The starting design is a 113-residue nanobody (VHH) modelled against the flagellar biosynthesis protein FliT from Oxalobacteraceae. Residues are numbered sequentially along each chain, not by an antibody scheme.

Target sequence: MTPQLELMECYEQIAPLTGRMLERARAGDWDALVILGQQFRSFVERLKGIELPAPLEPSQLMRKHNLLSRILADDAEIRDIVAPELAQLSSLLGNMHRQQHLNHAYGQ

Starting design: EVQLVESGGGVVQPGGSLRLSCVASRITVSENRMAWYRQTPGNQRDWLATILPDGRTNYADSVKGRFTVSRDNAKNTVYLQMNSLRPEDTALYYCRDISKGYWGQGTLVTVSS

Modelled complex:
Amino acid sequence: MTPQLELMECYEQIAPLTGRMLERARAGDWDALVILGQQFRSFVERLKGIELPAPLEPSQLMRKHNLLSRILADDAEIRDIVAPELAQLSSLLGNMHRQQHLNHAYGQ
Amino acid sequence: EVQLVESGGGVVQPGGSLRLSCVASRITVSENRMAWYRQTPGNQRDWLATILPDGRTNYADSVKGRFTVSRDNAKNTVYLQMNSLRPEDTALYYCRDISKGYWGQGTLVTVSS
């Protein structure tokens, strides 16, 4: 497989994956979102490892731009949905740690 | 044993309305992420709507504006109000407790003239 084809196959796989990730985020299905996120990271690492010996053909470049636009829009919305949940979880964990520290300090 | 029991399915004409109910036992719907899904033969279950413990709701684009998820905490029941029904809404509808991973048995909705 040529590097150009391998790169295009990654984008073709990532775009529907981010769509499924967005659905899971909207549903509030965090466990499923984490599993899909692992697959997403795997594809991103594969993309980072592809070096193109020559530029993409014009039709491939146009397709890549279309796919990337979809991927970035999905990613932005996923981040907007997840960010408040992460902040709440982080605050809860901090409160739990403070409670345990206070209990320990006072001989609980 | 946790049980989620859906009801309210039936046959309705296009443009009609139905209200589905999901009565829960041994969980508290107001403390859990509760959702509705649907399934057509040969396909995966599609997410439709979620109601979060704090009352926020989210909807799939295909049903936004036509379906409304709600709950009655005193009856431990989650509802799906379905308006402006279309033939493509014909499916088996499931209630799900996302927090605990439980599914109901489903209730059939048929939209046909």

The binder sits against the end of a target helix and the short loop that follows it. Binder R33, T50 and N58 hydrogen-bond to the backbone of target G28, A27 and R26, respectively. Binder W47 rests on target E23, R26 and A27, and binder I98 on target D29. Salt bridges join binder R56 to target E85, binder D61 to target R26, and binder R96 to target D29.

All structures and binding effects here are computed and would need testing at the bench. Each variant is made from, and compared with, the baseline: the best design so far, initially this one.

## Variant 1: positions 32, 54 and 58

The edits are N to T at position 32 in CDR1, and D to N at position 54 and N to Y at position 58 in CDR2. Of the old residues, only N58 has steady contacts, lying against target R26 and hydrogen-bonding to its backbone.

This variant badly underperforms in silico and is dropped. It has no reliable docked position, and with the edits made together, none can be singled out as the cause.

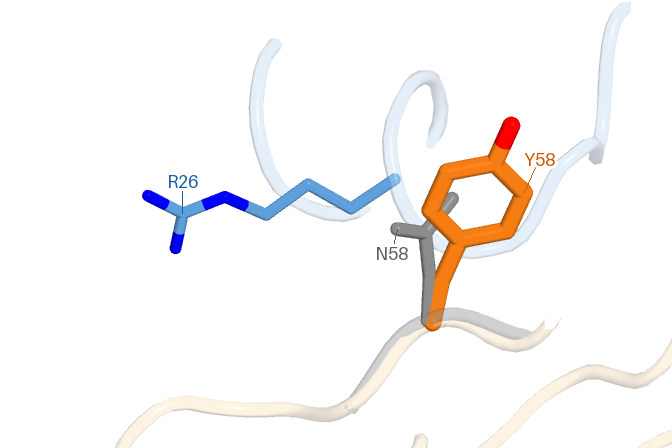
N to Y at position 58 near target R26, laid onto the baseline pose, with the old side chain gray, the new one orange and target residues blue. Dashes in these pictures mark polar contacts in a single prediction; the text counts only contacts that most of the models share.

## Variant 2: position 28

T to I at position 28 replaces a CDR1 residue with no lasting hold on the target.

The edit is predicted to be harmful, so the baseline stays. The binder's placement becomes uncertain, which the contacts do not explain.

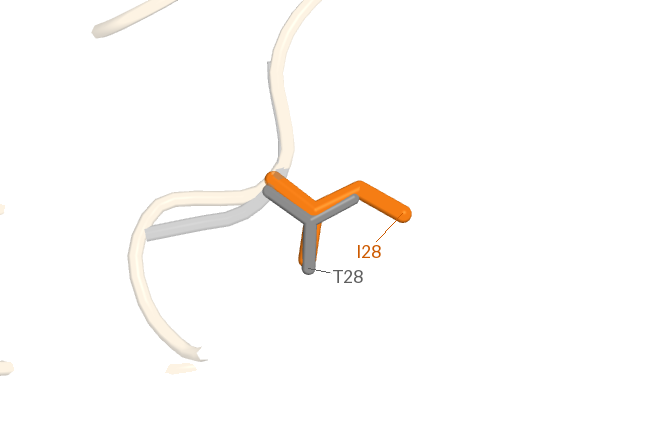
T to I at position 28, with no target residue near enough to draw.

## Variant 3: position 33

The edit is R to Y at position 33 in CDR1, where the arginine hydrogen-bonds to the backbone of target G28.

The modelled interaction gets much weaker, and arginine stays. No dependable pose emerges. Tyrosine can donate a hydrogen bond, but its rigid ring probably cannot deliver one where the flexible arginine does.

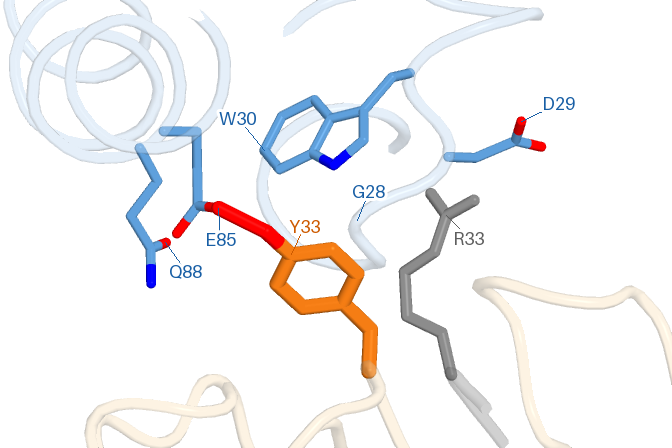
R to Y at position 33, with target G28, D29, W30, E85 and Q88.

## Variant 4: positions 33, 96 and 98

R to S at position 33 comes with the CDR3 edits R to H at position 96 and I to N at position 98. The old residues supply, in order, the hydrogen bond to target G28, the salt bridge to target D29 and packing against D29.

The variant is predicted to bind far more weakly and is discarded. It cannot be placed with confidence. Changing so much of the grip on the target loop is a plausible cause, though each edit's share is unknown.

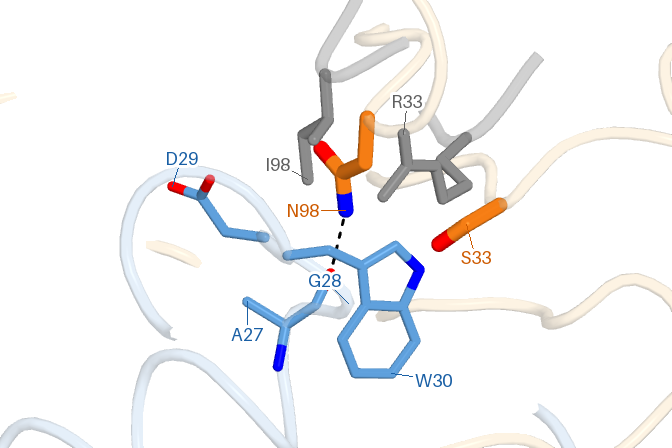
I to N at position 98 and R to S at position 33, with target A27, G28, D29 and W30.

## Variant 5: position 98

I to F at position 98 enlarges the side chain resting on target D29.

The edit is predicted to be neutral and is not kept. The ring spreads over target A27, G28 and D29. Binder R56 gains packing on target I81 and hydrogen bonds to the backbone of D80 and I81, while binder D61 loses its salt bridge. These changes may offset one another.

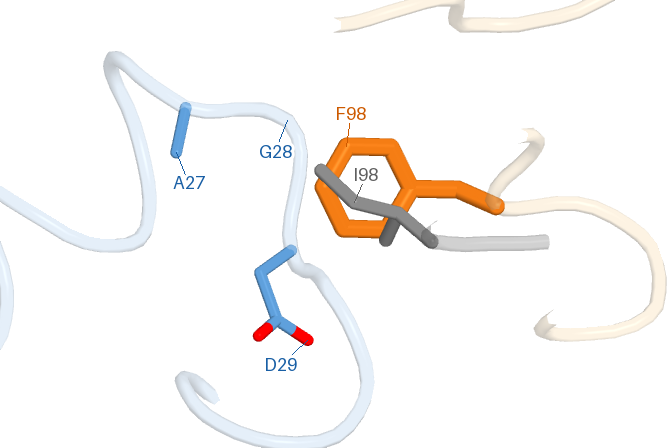
I to F at position 98, with target A27, G28 and D29.

## Variant 6: position 33

R to I at position 33 puts a branched hydrocarbon in place of the arginine that bonds to target G28.

The predicted effect is strongly deleterious, and the baseline stands. The model finds no convincing pose, perhaps because isoleucine has neither the reach nor the donor groups for that bond.

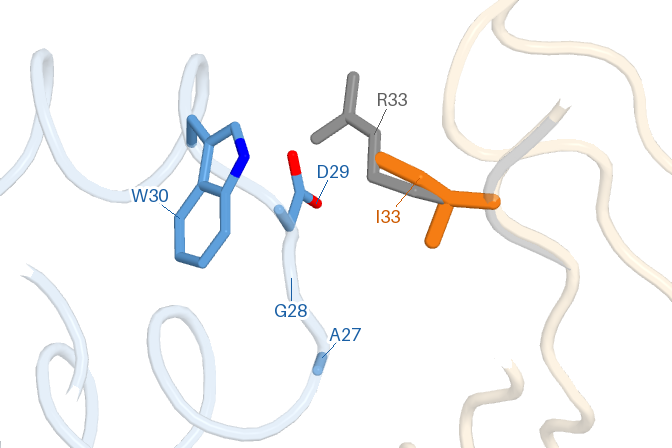
R to I at position 33, laid onto the baseline pose, with target A27, G28, D29 and W30.

## Variant 7: position 53

P to T at position 53 changes a CDR2 proline that makes no consistent contact.

This variant outperforms the baseline in silico and takes its place. T53 hydrogen-bonds to target E85 and Q88, and the pose shifts. Binder R56 now lies against target I81 and bonds to the backbone of D80 and I81, while the salt bridges from binder D61 and R96 disappear. Threonine offers a hydroxyl and a backbone NH, both absent in proline, which likely suits this polar patch.

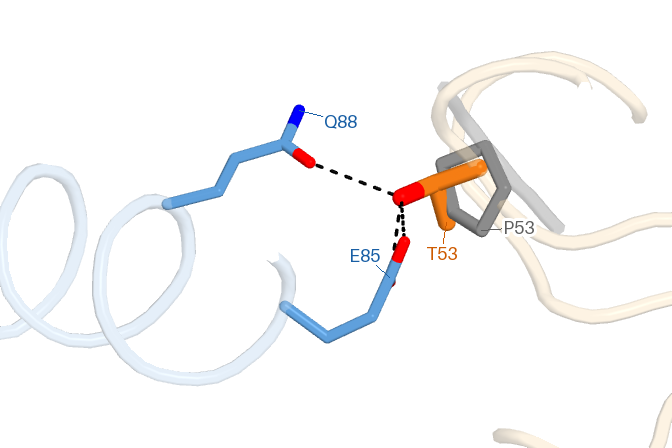
P to T at position 53, with the old binder laid onto the new pose beside target E85 and Q88.

## Variant 8: position 98

The edit is I to V at position 98. In the shifted pose, the isoleucine only grazes target A27, G28 and D29.

Valine is predicted to be beneficial and joins T53 in the baseline. It settles against target G28 and D29, and binder R96 regains its salt bridge to D29. The shorter side chain may let CDR3 sit closer to the loop.

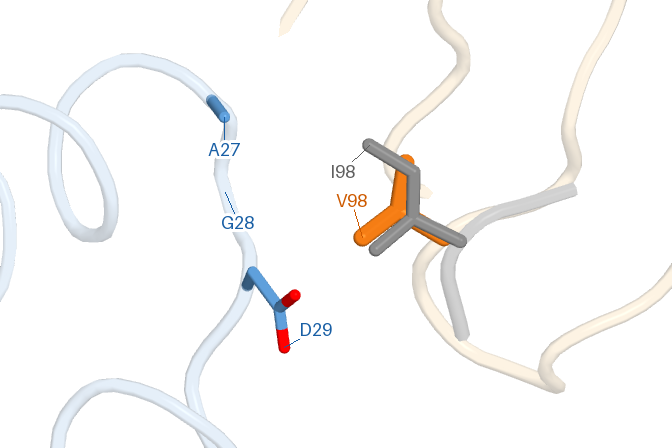
I to V at position 98, with target A27, G28 and D29.

## Variant 9: position 56

R to H at position 56 alters the CDR2 residue that leans on target I81 and bonds to the backbone of D80 and I81.

The modelled interaction weakens sharply, so arginine is retained. Histidine keeps no stable contact. Shorter and mostly uncharged, it is probably a poorer partner for this acidic stretch of target helix.

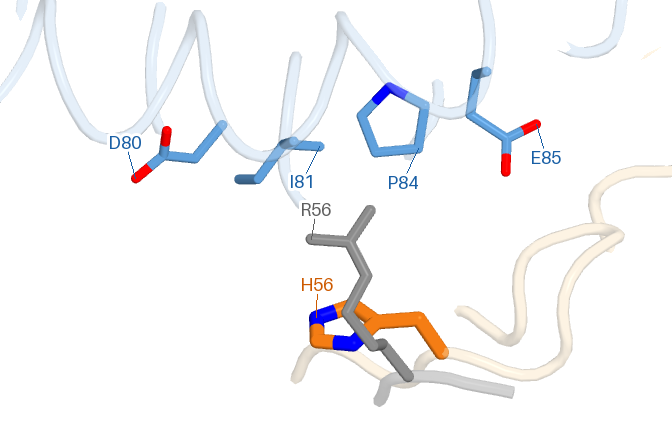
R to H at position 56, with target D80, I81, P84 and E85.

## Variant 10: position 54

D to N at position 54 removes a negative charge lying close to the like-charged target E85.

The edit is predicted to be harmless but brings no clear gain, and the baseline is unchanged. The backbone of N54 hydrogen-bonds to E85, while binder R56 loses its bonds to target D80 and I81. Relief of repulsion may be balanced by that loss.

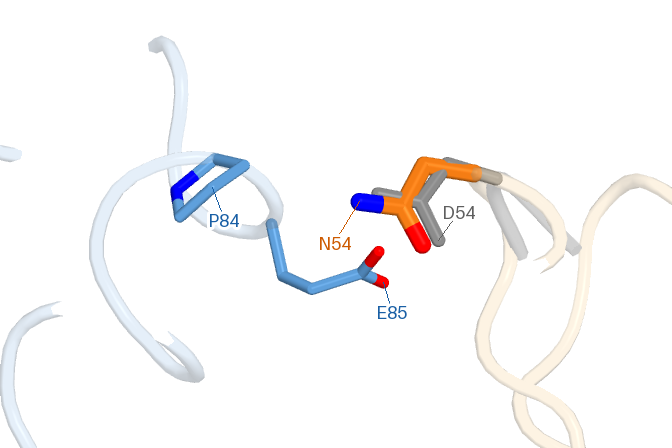
D to N at position 54, with target P84 and E85.

## Variant 11: position 33

Next is R to F at position 33. The arginine now rests on target G28 and W30 as well as bonding to the G28 backbone.

Phenylalanine underperforms by a wide margin in silico and is set aside. With no trustworthy pose, the likely lesson is that a ring near W30 cannot replace arginine's charge and hydrogen bonding.

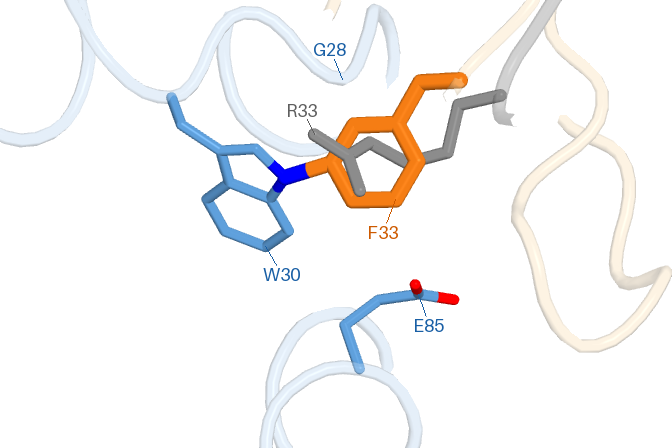
R to F at position 33, with target G28, W30 and E85.

## Variant 12: positions 33, 50 and 56

The edits are R to W at position 33, T to E at position 50 and R to V at position 56. R33 touches target G28 and W30, T50 touches A27, and R56 touches D80 and I81, each bonding to target backbone.

Much weaker binding is predicted, and none of the edits is kept. No clear pose forms. Losing both arginines and adding a glutamate probably suits this acidic surface poorly, but the effects cannot be separated.

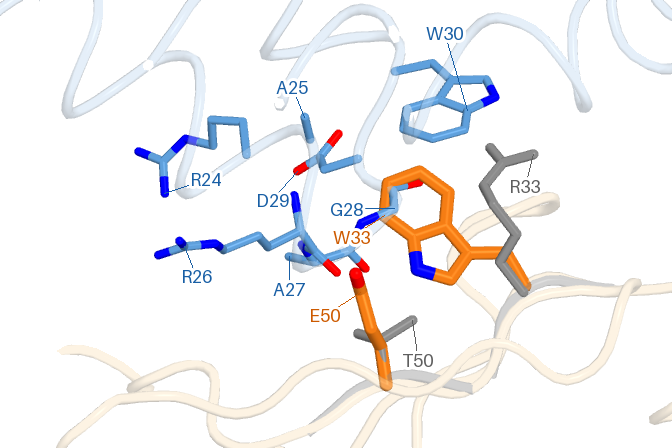
R to W at position 33 and T to E at position 50, laid onto the baseline pose, with target R24 through W30.

## Variant 13: position 52

L to T at position 52 shortens a CDR2 side chain that just brushes target G28, I81 and E85.

The edit is predicted to be very harmful, and leucine stays. The binder no longer docks consistently. Despite its light contacts, leucine may fill space between the target's loop and helix that threonine leaves empty.

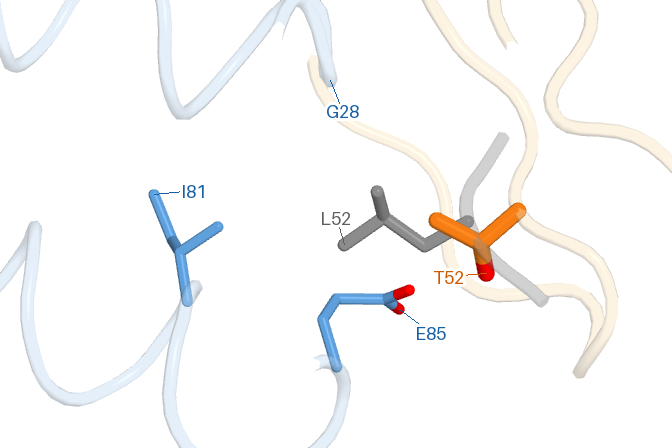
L to T at position 52, with target G28, I81 and E85.

## Variant 14: position 31

E to D at position 31 trims a CDR1 residue that has no regular partner on the target.

The modelled interaction is essentially unchanged, and the baseline holds. Aspartate finds no partner either, as might be expected when the charge is conserved away from the interface.

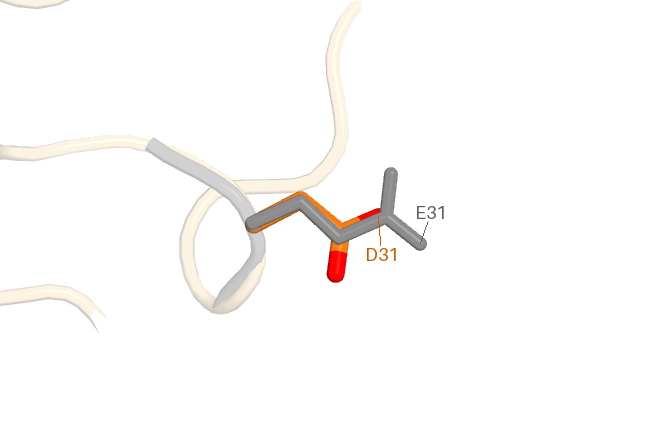
E to D at position 31, with no target residue close enough to show.

## Variant 15: position 50

T to I at position 50 changes the CDR2 residue that sits on target A27 and hydrogen-bonds to its backbone.

This is predicted to be highly deleterious, so threonine remains. The pose becomes unreliable. Isoleucine lacks the hydroxyl and adds bulk, either of which could spoil a close fit against the helix end.

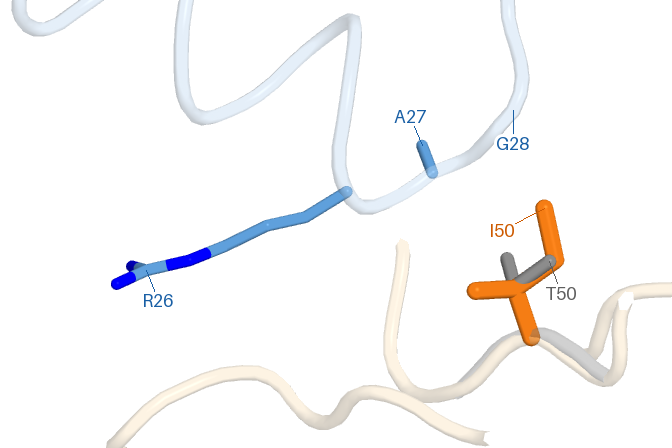
T to I at position 50, laid onto the baseline pose, with target R26, A27 and G28.

## Variant 16: positions 52, 54 and 58

The edits are L to Y at position 52, D to N at position 54 and N to Y at position 58. L52 lightly touches target G28, I81 and E85, D54 sits near the like charge of E85, and N58 rests on R26 and bonds to its backbone.

The variant is predicted to bind more tightly and becomes the baseline. Y52 nestles against target G28, W30, I81 and E85, hydrogen-bonding to W30 and the A25 backbone. Y58 gives up the backbone bond but lies across target R26 and I81, and N54 skims P84 and E85. Binder R33 gains packing and a salt bridge with target E85.

The tyrosines plausibly fill the space between the two target segments, but no single edit can take the credit. N54 alone was neutral, and N54 and Y58 both appeared in variant 1, so their predicted value may depend on their neighbors.

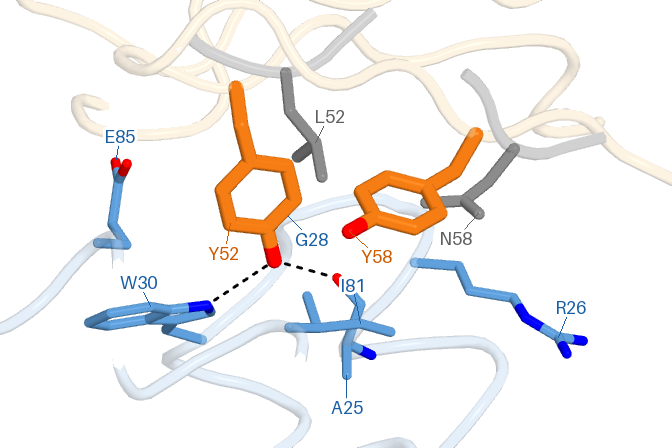
L to Y at position 52 and N to Y at position 58, with target A25, R26, G28, W30, I81 and E85.

## The final design

Variant 16 is the best overall, carrying Y52, T53, N54, Y58 and V98. It far outperforms the starting design in silico, and its interface is modelled with confidence.

Final design: EVQLVESGGGVVQPGGSLRLSCVASRITVSENRMAWYRQTPGNQRDWLATIYTNGRTYYADSVKGRFTVSRDNAKNTVYLQMNSLRPEDTALYYCRDVSKGYWGQGTLVTVSS

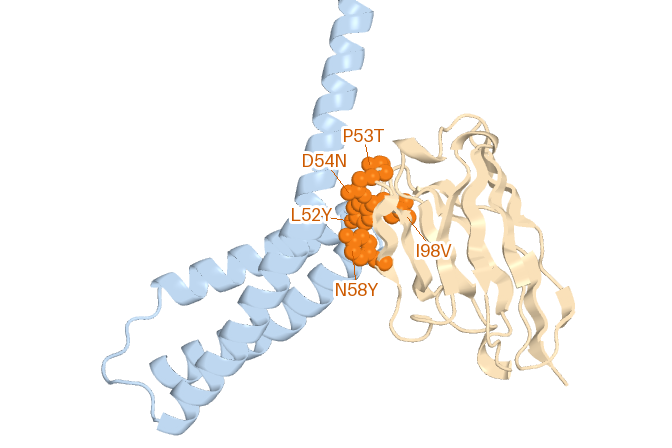
The whole final complex, with the target pale blue, the binder pale orange and the side chains that differ from the start as orange spheres.

## What this target wants

The predictions favor a binder that bridges target A25 to W30 and the helix bearing I81 and E85, pairing hydrogen-bond donors with exposed backbone and acidic side chains.

On the binder, they favor arginine at 33 to reach target G28 and E85, a small hydroxyl-bearing residue at 50 for target A27, and threonine at 53 for target E85. Tyrosines at 52 and 58, introduced together with N54, span the two segments. Compact valine at 98 fits the loop, and W47, never edited, covers target R26 and A27. Arginine is preferred to histidine at 56, although it is not among the final model's main contacts.

The predictions argue against aromatic or hydrocarbon replacements at 33, isoleucine at 50 and shrinking 52 to threonine. A bulky ring at 98 brings no predicted gain, and even a residue without steady contacts, such as binder T28, is not necessarily free to change.